User: How does a binder grip a surface that mixes acidic, basic and greasy side chains, where any polar group it buries needs a new partner? The target is a DUF5348 domain-containing protein from Paenibacillus, and the binder is a nanobody.

Target sequence: MLTMGNSMSYDAGLDRWIVDLGDGSDYPLHCGDSISIFITNTFIRFRIEYDREWHICIGNVKFNLRKQARYTVRM

Starting nanobody: QVQLQESGGGLVQAGGSLRLSCAASGTIISKRTMGWYRQAPGKERELVAGIYSNGYTDYADSVKSRFTISRDNAKNTVYLQMNSLKPEDTAVYYCAARVPGLPGAYYWGQGTQVTVSS

Co-folded model of the target and the binder:
């Protein structure tokens, strides 16, 4: 189950969340991108946004990502 | 093994231009995030410009509109075009390749000195 997603992590040198695509390539997230993040036992779709720092959102509700964490995501 | 070789640095007067090159071997630059960093004496190394596998770019605020990062995938080479140079741009410039899956890990070149005189 968890092997069906990609790894996403924060790169402090770039100040950007980056999805590693498994073939050695990477995808930088941009403000306004949609991404599904594995939470507990399911993927939940968020919008990622930048306003002085990165946030993820569902509608108008904002959540912080932990910069030290690695997340399983689906593009 | 990944190797990065910078070239193109030198002495230039304020207002001048330089183009740095980073020839890469052991990796395909179009598939990974590449960047230019610089380190002035007594300061920490800082991002100058980055180019991602999808072609998007990032720039430090201090160099926006003056510097342009680009790549030539056929030559496996990353460039930094530096225009309107200022004395505060004086630093050793390093090419870096992001290590996928290891946050904060980079391969580094040896660096090339850029000196901007007033």

Expert: It has to match charge and shape patch by patch. Here the target's strands present acidic D11, D20 and D26, basic R16, and nonpolar I18 and P28, with L14 and H30 in neighboring loops. The nanobody meets them mainly through its binding loops, CDR1, CDR2 and CDR3. Numbering is sequential along each chain, rather than by an antibody scheme. All structures and binding effects here come from prediction, not laboratory measurement.

User: In the first trial, how does the S53T/G101Q variant bind compared with the starting nanobody?

Expert: It is predicted to bind about as well. In CDR2, T53 keeps serine's hydrogen bonds to target D26 and adds packing on target S25. In CDR3, Q101 keeps its backbone bonds to target D20 and R70 and leans on D20. Binder T33 and P100 lose contacts, perhaps offsetting this. The starting design stays.

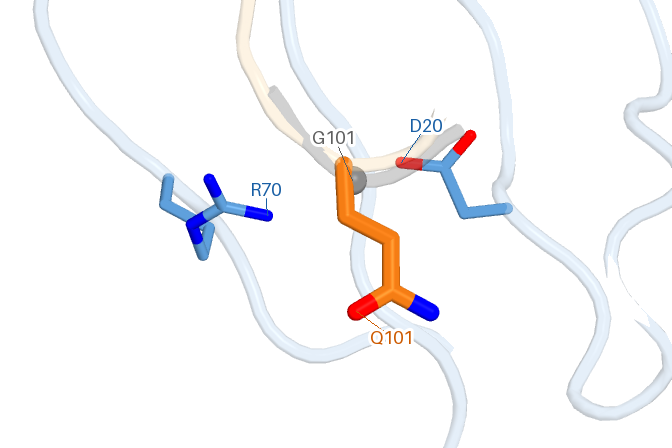
G101Q beside target D20 and R70, with the old side chain gray, the new one orange and target residues blue. The close-ups each come from a single predicted structure, whose polar contacts are dashed; the text follows the consensus of the predictions, so the two can differ.

User: Does K31R/D58P make it a better binder?

Expert: No, a worse one in the prediction, with no reliable placement on the target. K31 in CDR1 bonds to target S25 through its backbone, which arginine could also do. Proline cannot reproduce D58's salt bridge to target R16, making it the likelier culprit.

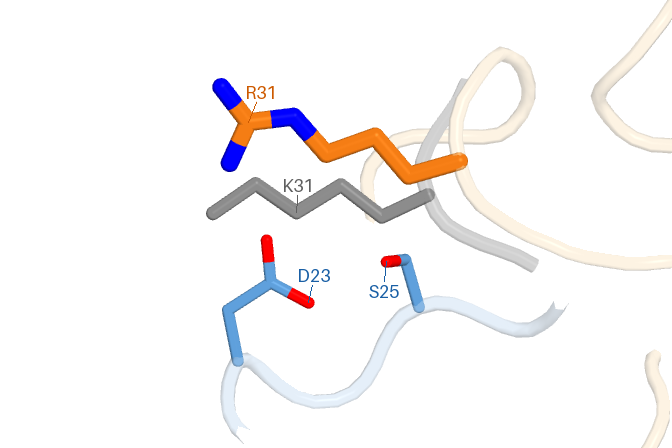
K31R near target D23 and S25.

User: Would it bind better or worse after Y52W/S53N/Y56W?

Expert: Worse, the model suggests, and the binding mode becomes uncertain. Binder Y52 rests on target L14, R16 and P28 and hydrogen-bonds to R16, while S53 bonds to target D26 and Y56 lies against target H30. Larger side chains may crowd this stretch of CDR2.

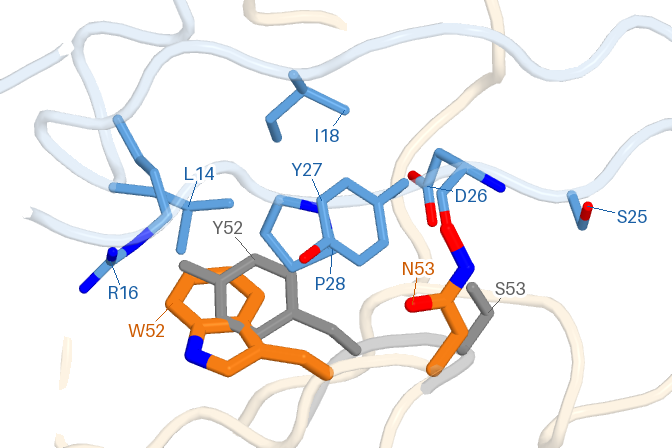
Y52W and S53N near target L14, R16, D26 and P28.

User: Is the N54V/Y106I variant a weaker or stronger partner?

Expert: Weaker, by prediction, with no dependable docking. Binder N54 sits against target P28, and Y106 in CDR3 hydrogen-bonds to target D11. Isoleucine cannot make that bond, which may contribute.

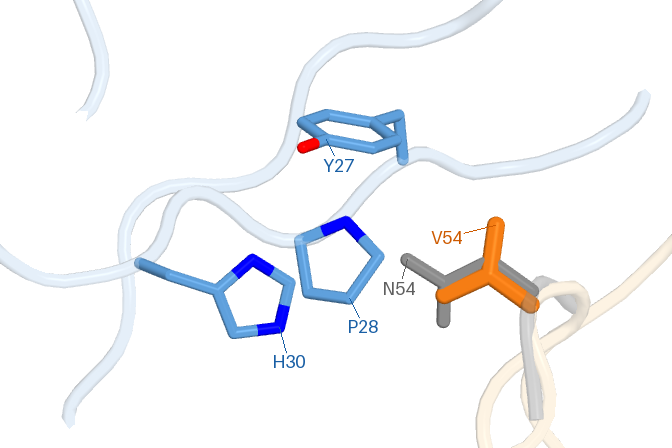
N54V near target Y27, P28 and H30.

User: How does R98Y/G101E compare?

Expert: It is expected to bind more weakly, and no clear arrangement emerges. R98 in CDR3 forms salt bridges with target D11, D20 and D26 and lies across I18. Tyrosine removes that positive charge, while glutamate at binder position 101 brings a negative one near target D20. Both plausibly clash with an acidic patch.

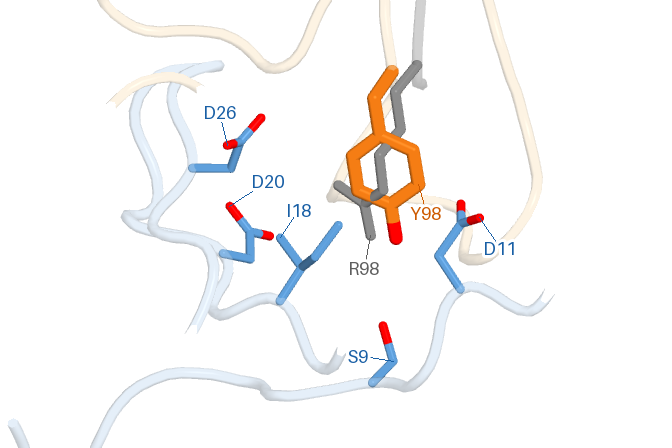
R98Y among target D11, I18, D20 and D26.

User: Does R32K/P100T improve binding?

Expert: No, it is predicted to be no different. Binder R32 grazes target G24 and D26, and lysine only brushes D26. In CDR3, P100's packing on target G24 gives way to T100 bonding to the G24 backbone and touching D20. Binder S53 loses a hydrogen bond to target D26, so the exchanges may cancel. The starting design remains the best so far.

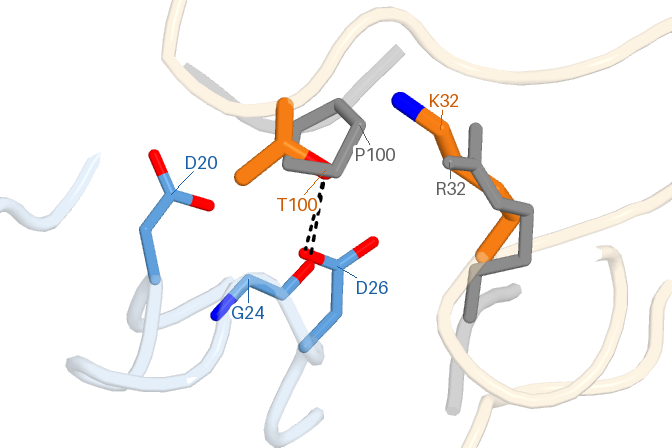
P100T and R32K near target D20, G24 and D26.

User: Would binding be better or worse after P103L/G104N?

Expert: Better, as modelled. Binder position 103 trades proline's packing on target S9 for leucine's on Q68. G104 hardly reaches target D11, whereas N104's amide offers a polar group, and the residue now hydrogen-bonds to the backbone of target A12. Binder Y52 and S53 also gain contacts. Either change could be responsible, and both carry forward into the best design so far.

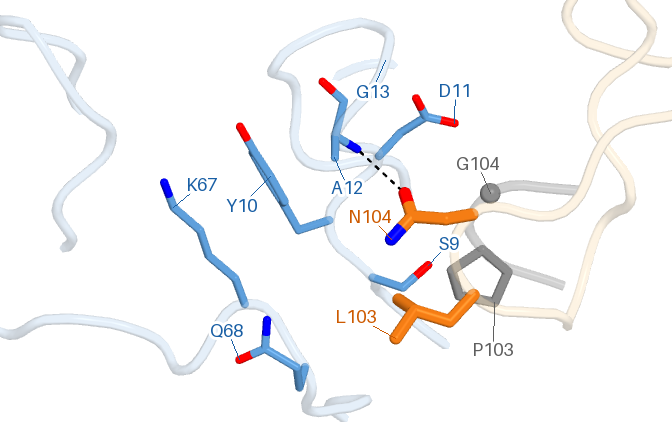
P103L and G104N near target S9, D11, A12 and Q68.

User: Is N54P/D58A/L102P a weaker or stronger partner than that design?

Expert: Much weaker, the prediction indicates, with no settled position. Alanine removes binder D58's charge pairing with target R16. Prolines replace binder N54, against target P28, and L102, which skims target R70, and they may distort their loops.

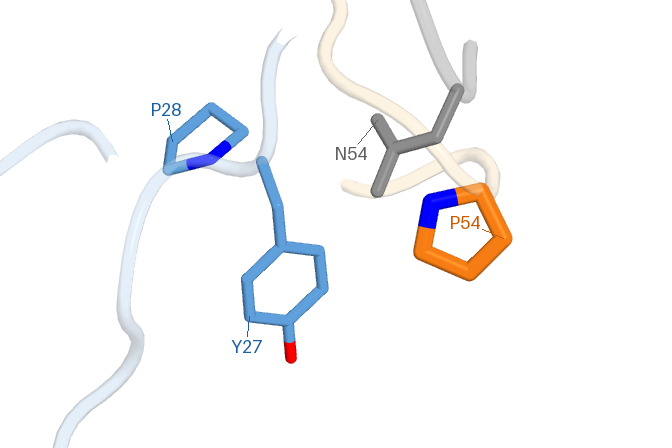
N54P beside target Y27 and P28.

User: How does Y52V/D58S bind compared with the best design so far?

Expert: Far more weakly, by prediction, and it cannot be placed with confidence. Valine lacks the ring that covers target L14, R16, I18 and P28, and serine lacks aspartate's charge. Target R16 probably loses both its hydrogen bond and its salt bridge.

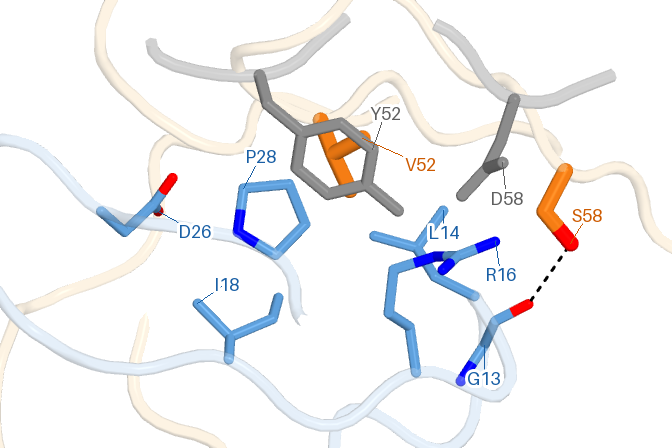
Y52V and D58S near target L14, R16, I18 and P28.

User: Does I28T/R32K/N54D make a better binder?

Expert: Yes, a far better one in the model. Binder D54 keeps asparagine's packing on target P28 and adds a hydrogen bond to H30, a natural partner for a carboxylate. Binder K32 bonds to the backbone of target G24, where arginine only grazed D26. Binder position 28 has no steady contact before or after. Binder K31 gains contacts with target S25 and D26, while Y52 and S53 give up their recent gains. R32K brought no benefit alongside P100T, which hints at N54D without isolating it. All three changes carry forward.

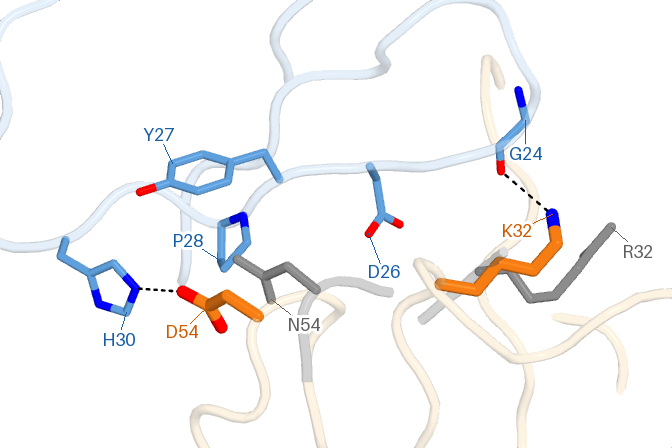
N54D and R32K near target G24, D26, P28 and H30.

User: Would it bind better or worse after Y56L/D58S?

Expert: Much worse, according to the prediction. Binder Y56 lies against target R16 and H30, but leucine reaches only H30. S58 gives up the salt bridge to R16 and merely brushes target L14. Losing both a ring and a charge around that arginine probably explains the drop.

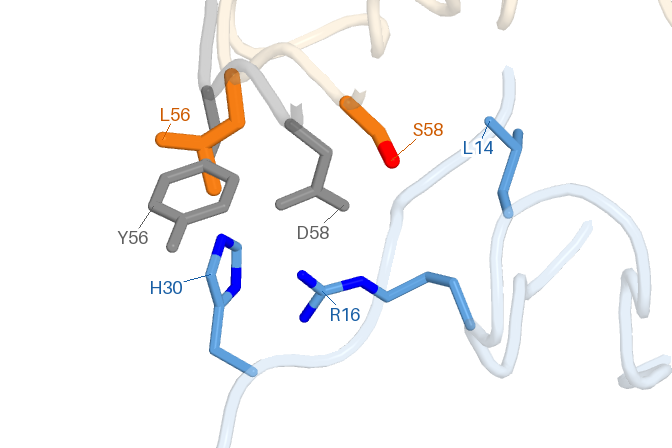
Y56L and D58S near target L14, R16 and H30.

User: Is the S53T/P100I variant a weaker or stronger partner?

Expert: Stronger, it appears from the model. Binder T53 keeps the hydrogen bond to target D26's backbone and now packs against that residue too. I100 trades proline's contact with target G24 for packing on D20 and D26, although binder G101 loses its bond to target R70. Branched side chains may fill this space more snugly. S53T was neutral alongside G101Q in an earlier background, so the credit is uncertain. This becomes the best design so far.

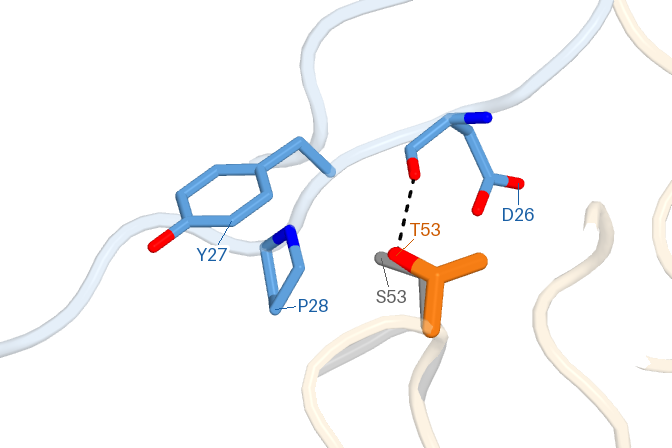
S53T beside target D26, Y27 and P28.

User: How does K32R/L103G compare with it?

Expert: It is predicted to bind much the same. Binder R32 loses lysine's bond to target G24, G103 loses leucine's packing on target Q68, and N104 lets go of target A12. Binder G101 regains its bond to target R70. The contacts do not readily explain the tie, but those lost seem dispensable. The best design is unchanged.

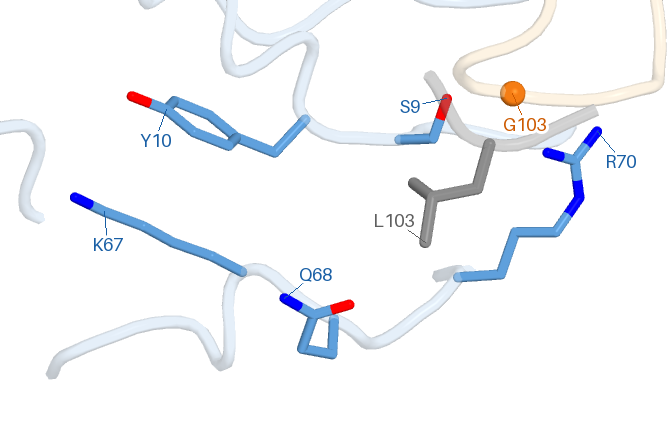
L103G near target S9, Q68 and R70.

User: Does Y52V/R98L improve the binder?

Expert: No, it is predicted to be far worse, without a credible docked structure. Binder R98 now bonds to target S9, lies on I18 and pairs with D20 and D26. Leucine could supply only the greasy contact. Valine also removes binder Y52's ring from target L14, R16 and P28, so both patches probably suffer.

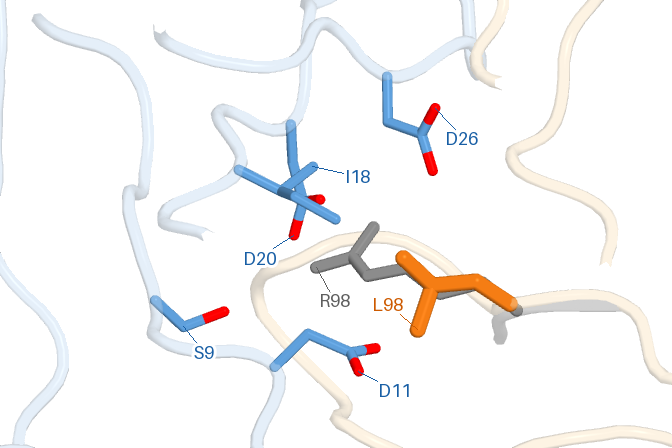
R98L near target S9, I18, D20 and D26, with the variant laid onto the earlier design's pose.

User: Would binding be better or worse after Y52F/D54P/L102D?

Expert: Far worse, as computed, with the orientation unresolved. Phenylalanine keeps binder Y52's ring but lacks its hydroxyl, a likely partner for target R16. Proline cannot replace binder D54's bond to target H30, and D102 adds charge where leucine just skims target R70. The hydroxyl's own importance remains open.

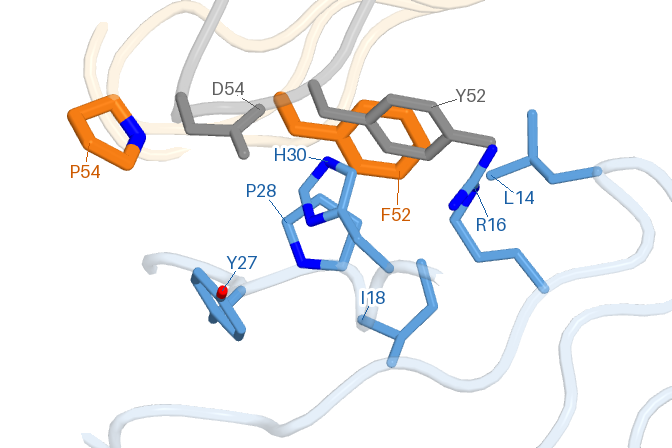
Y52F and D54P near target R16, P28 and H30.

User: Is Y52W/D54Y a weaker or stronger partner?

Expert: Much weaker in the model, which finds no convincing fit. Binder Y52 and D54 both touch target P28, with D54 also against target Y27 and bonded to H30. Enlarging both may overfill that space.

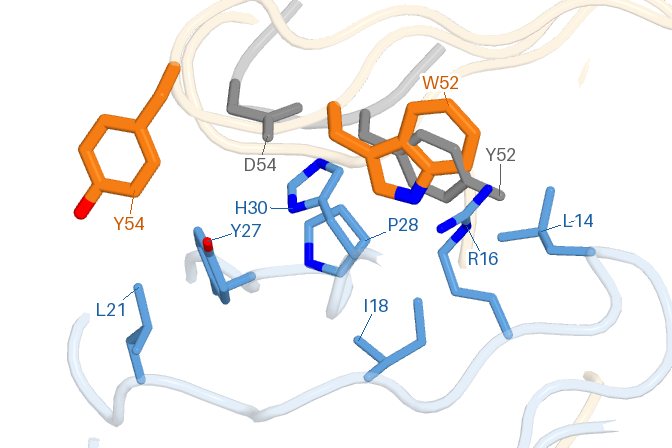
Y52W and D54Y near target R16, Y27, P28 and H30.

User: How does Y52N/D58Y bind relative to the best design so far?

Expert: It is expected to bind far more weakly, and its placement is unreliable. Asparagine is polar but probably too small to cover target L14 and P28. Tyrosine at binder position 58 supplies a ring but no charge for target R16.

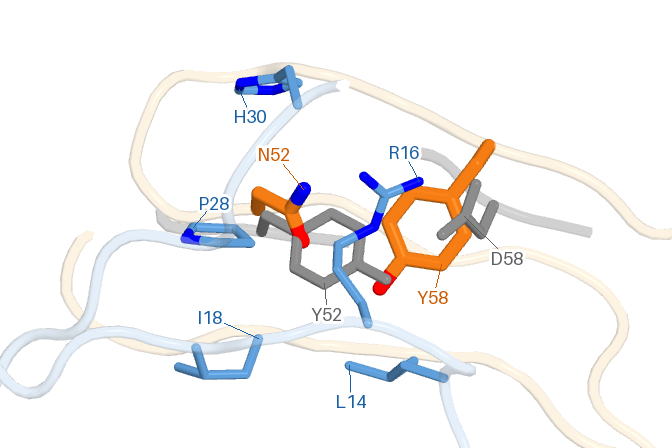
Y52N and D58Y near target L14, R16 and P28.

User: Does D54R/D58E make a better binder?

Expert: No, a much worse one by prediction, with no well-defined complex. Arginine reverses the binder's charge beside target H30 and adds bulk near Y27 and P28. Glutamate keeps the charge facing target R16 but lengthens the side chain. The reversal seems the likelier cause, though the pair cannot be separated.

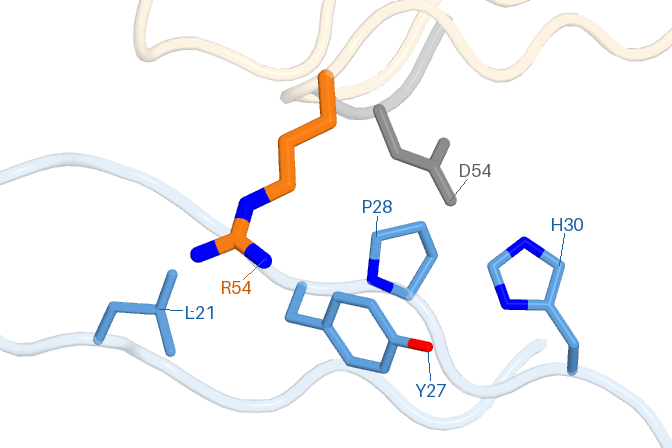
D54R near target Y27, P28 and H30.

User: Would it bind better or worse after Y52I/D54Y?

Expert: Far worse, the model suggests, again with no trustworthy arrangement. Isoleucine could touch target L14, but its side chain cannot hydrogen-bond to R16. Tyrosine replaces the compact acid that binder D54 offers target H30.

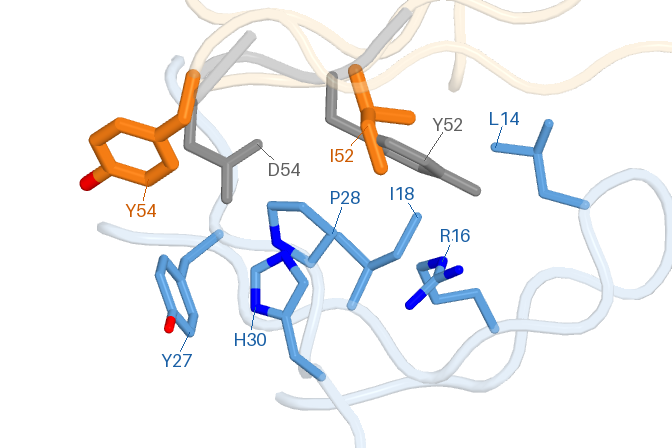
Y52I and D54Y near target L14, R16, P28 and H30.

User: Which design is best overall?

Expert: The one carrying I28T/R32K/S53T/N54D/P100I/P103L/G104N. It is predicted to bind far better than the start, with a confidently modelled interface.

Final sequence: QVQLQESGGGLVQAGGSLRLSCAASGTTISKKTMGWYRQAPGKERELVAGIYTDGYTDYADSVKSRFTISRDNAKNTVYLQMNSLKPEDTAVYYCAARVIGLLNAYYWGQGTQVTVSS

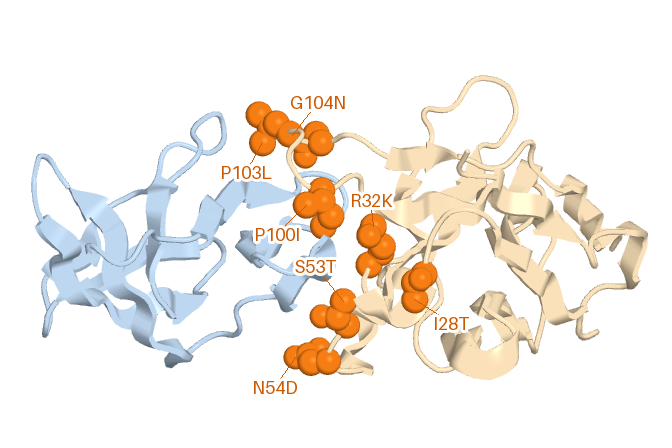
The whole final complex, with the target pale blue, the binder pale orange and side chains that differ from the start as orange spheres.

User: What does this target want from a binder?

Expert: The predictions favor complementary charges surrounded by close packing. Binder R98 supplies a long, positive side chain for target D20 and D26. Around target R16, they favor binder D58 for charge and Y52 and Y56 for aromatic cover, with Y52 and framework L47 resting on target L14. A small acid at binder position 54 suits target P28 and H30.

The favored design also has hydroxyl-bearing T33 and T53 bonding to target D26, branched I100 against target D20 and D26, and Y106 bonding to target D11. Binder positions 32, 101 and 103 appear more tolerant.

The predictions argue against replacing Y52, D58 or R98, and against proline, valine or bulky residues at binder position 54. Every trial combined changes, so these preferences are inferences from recurring patterns.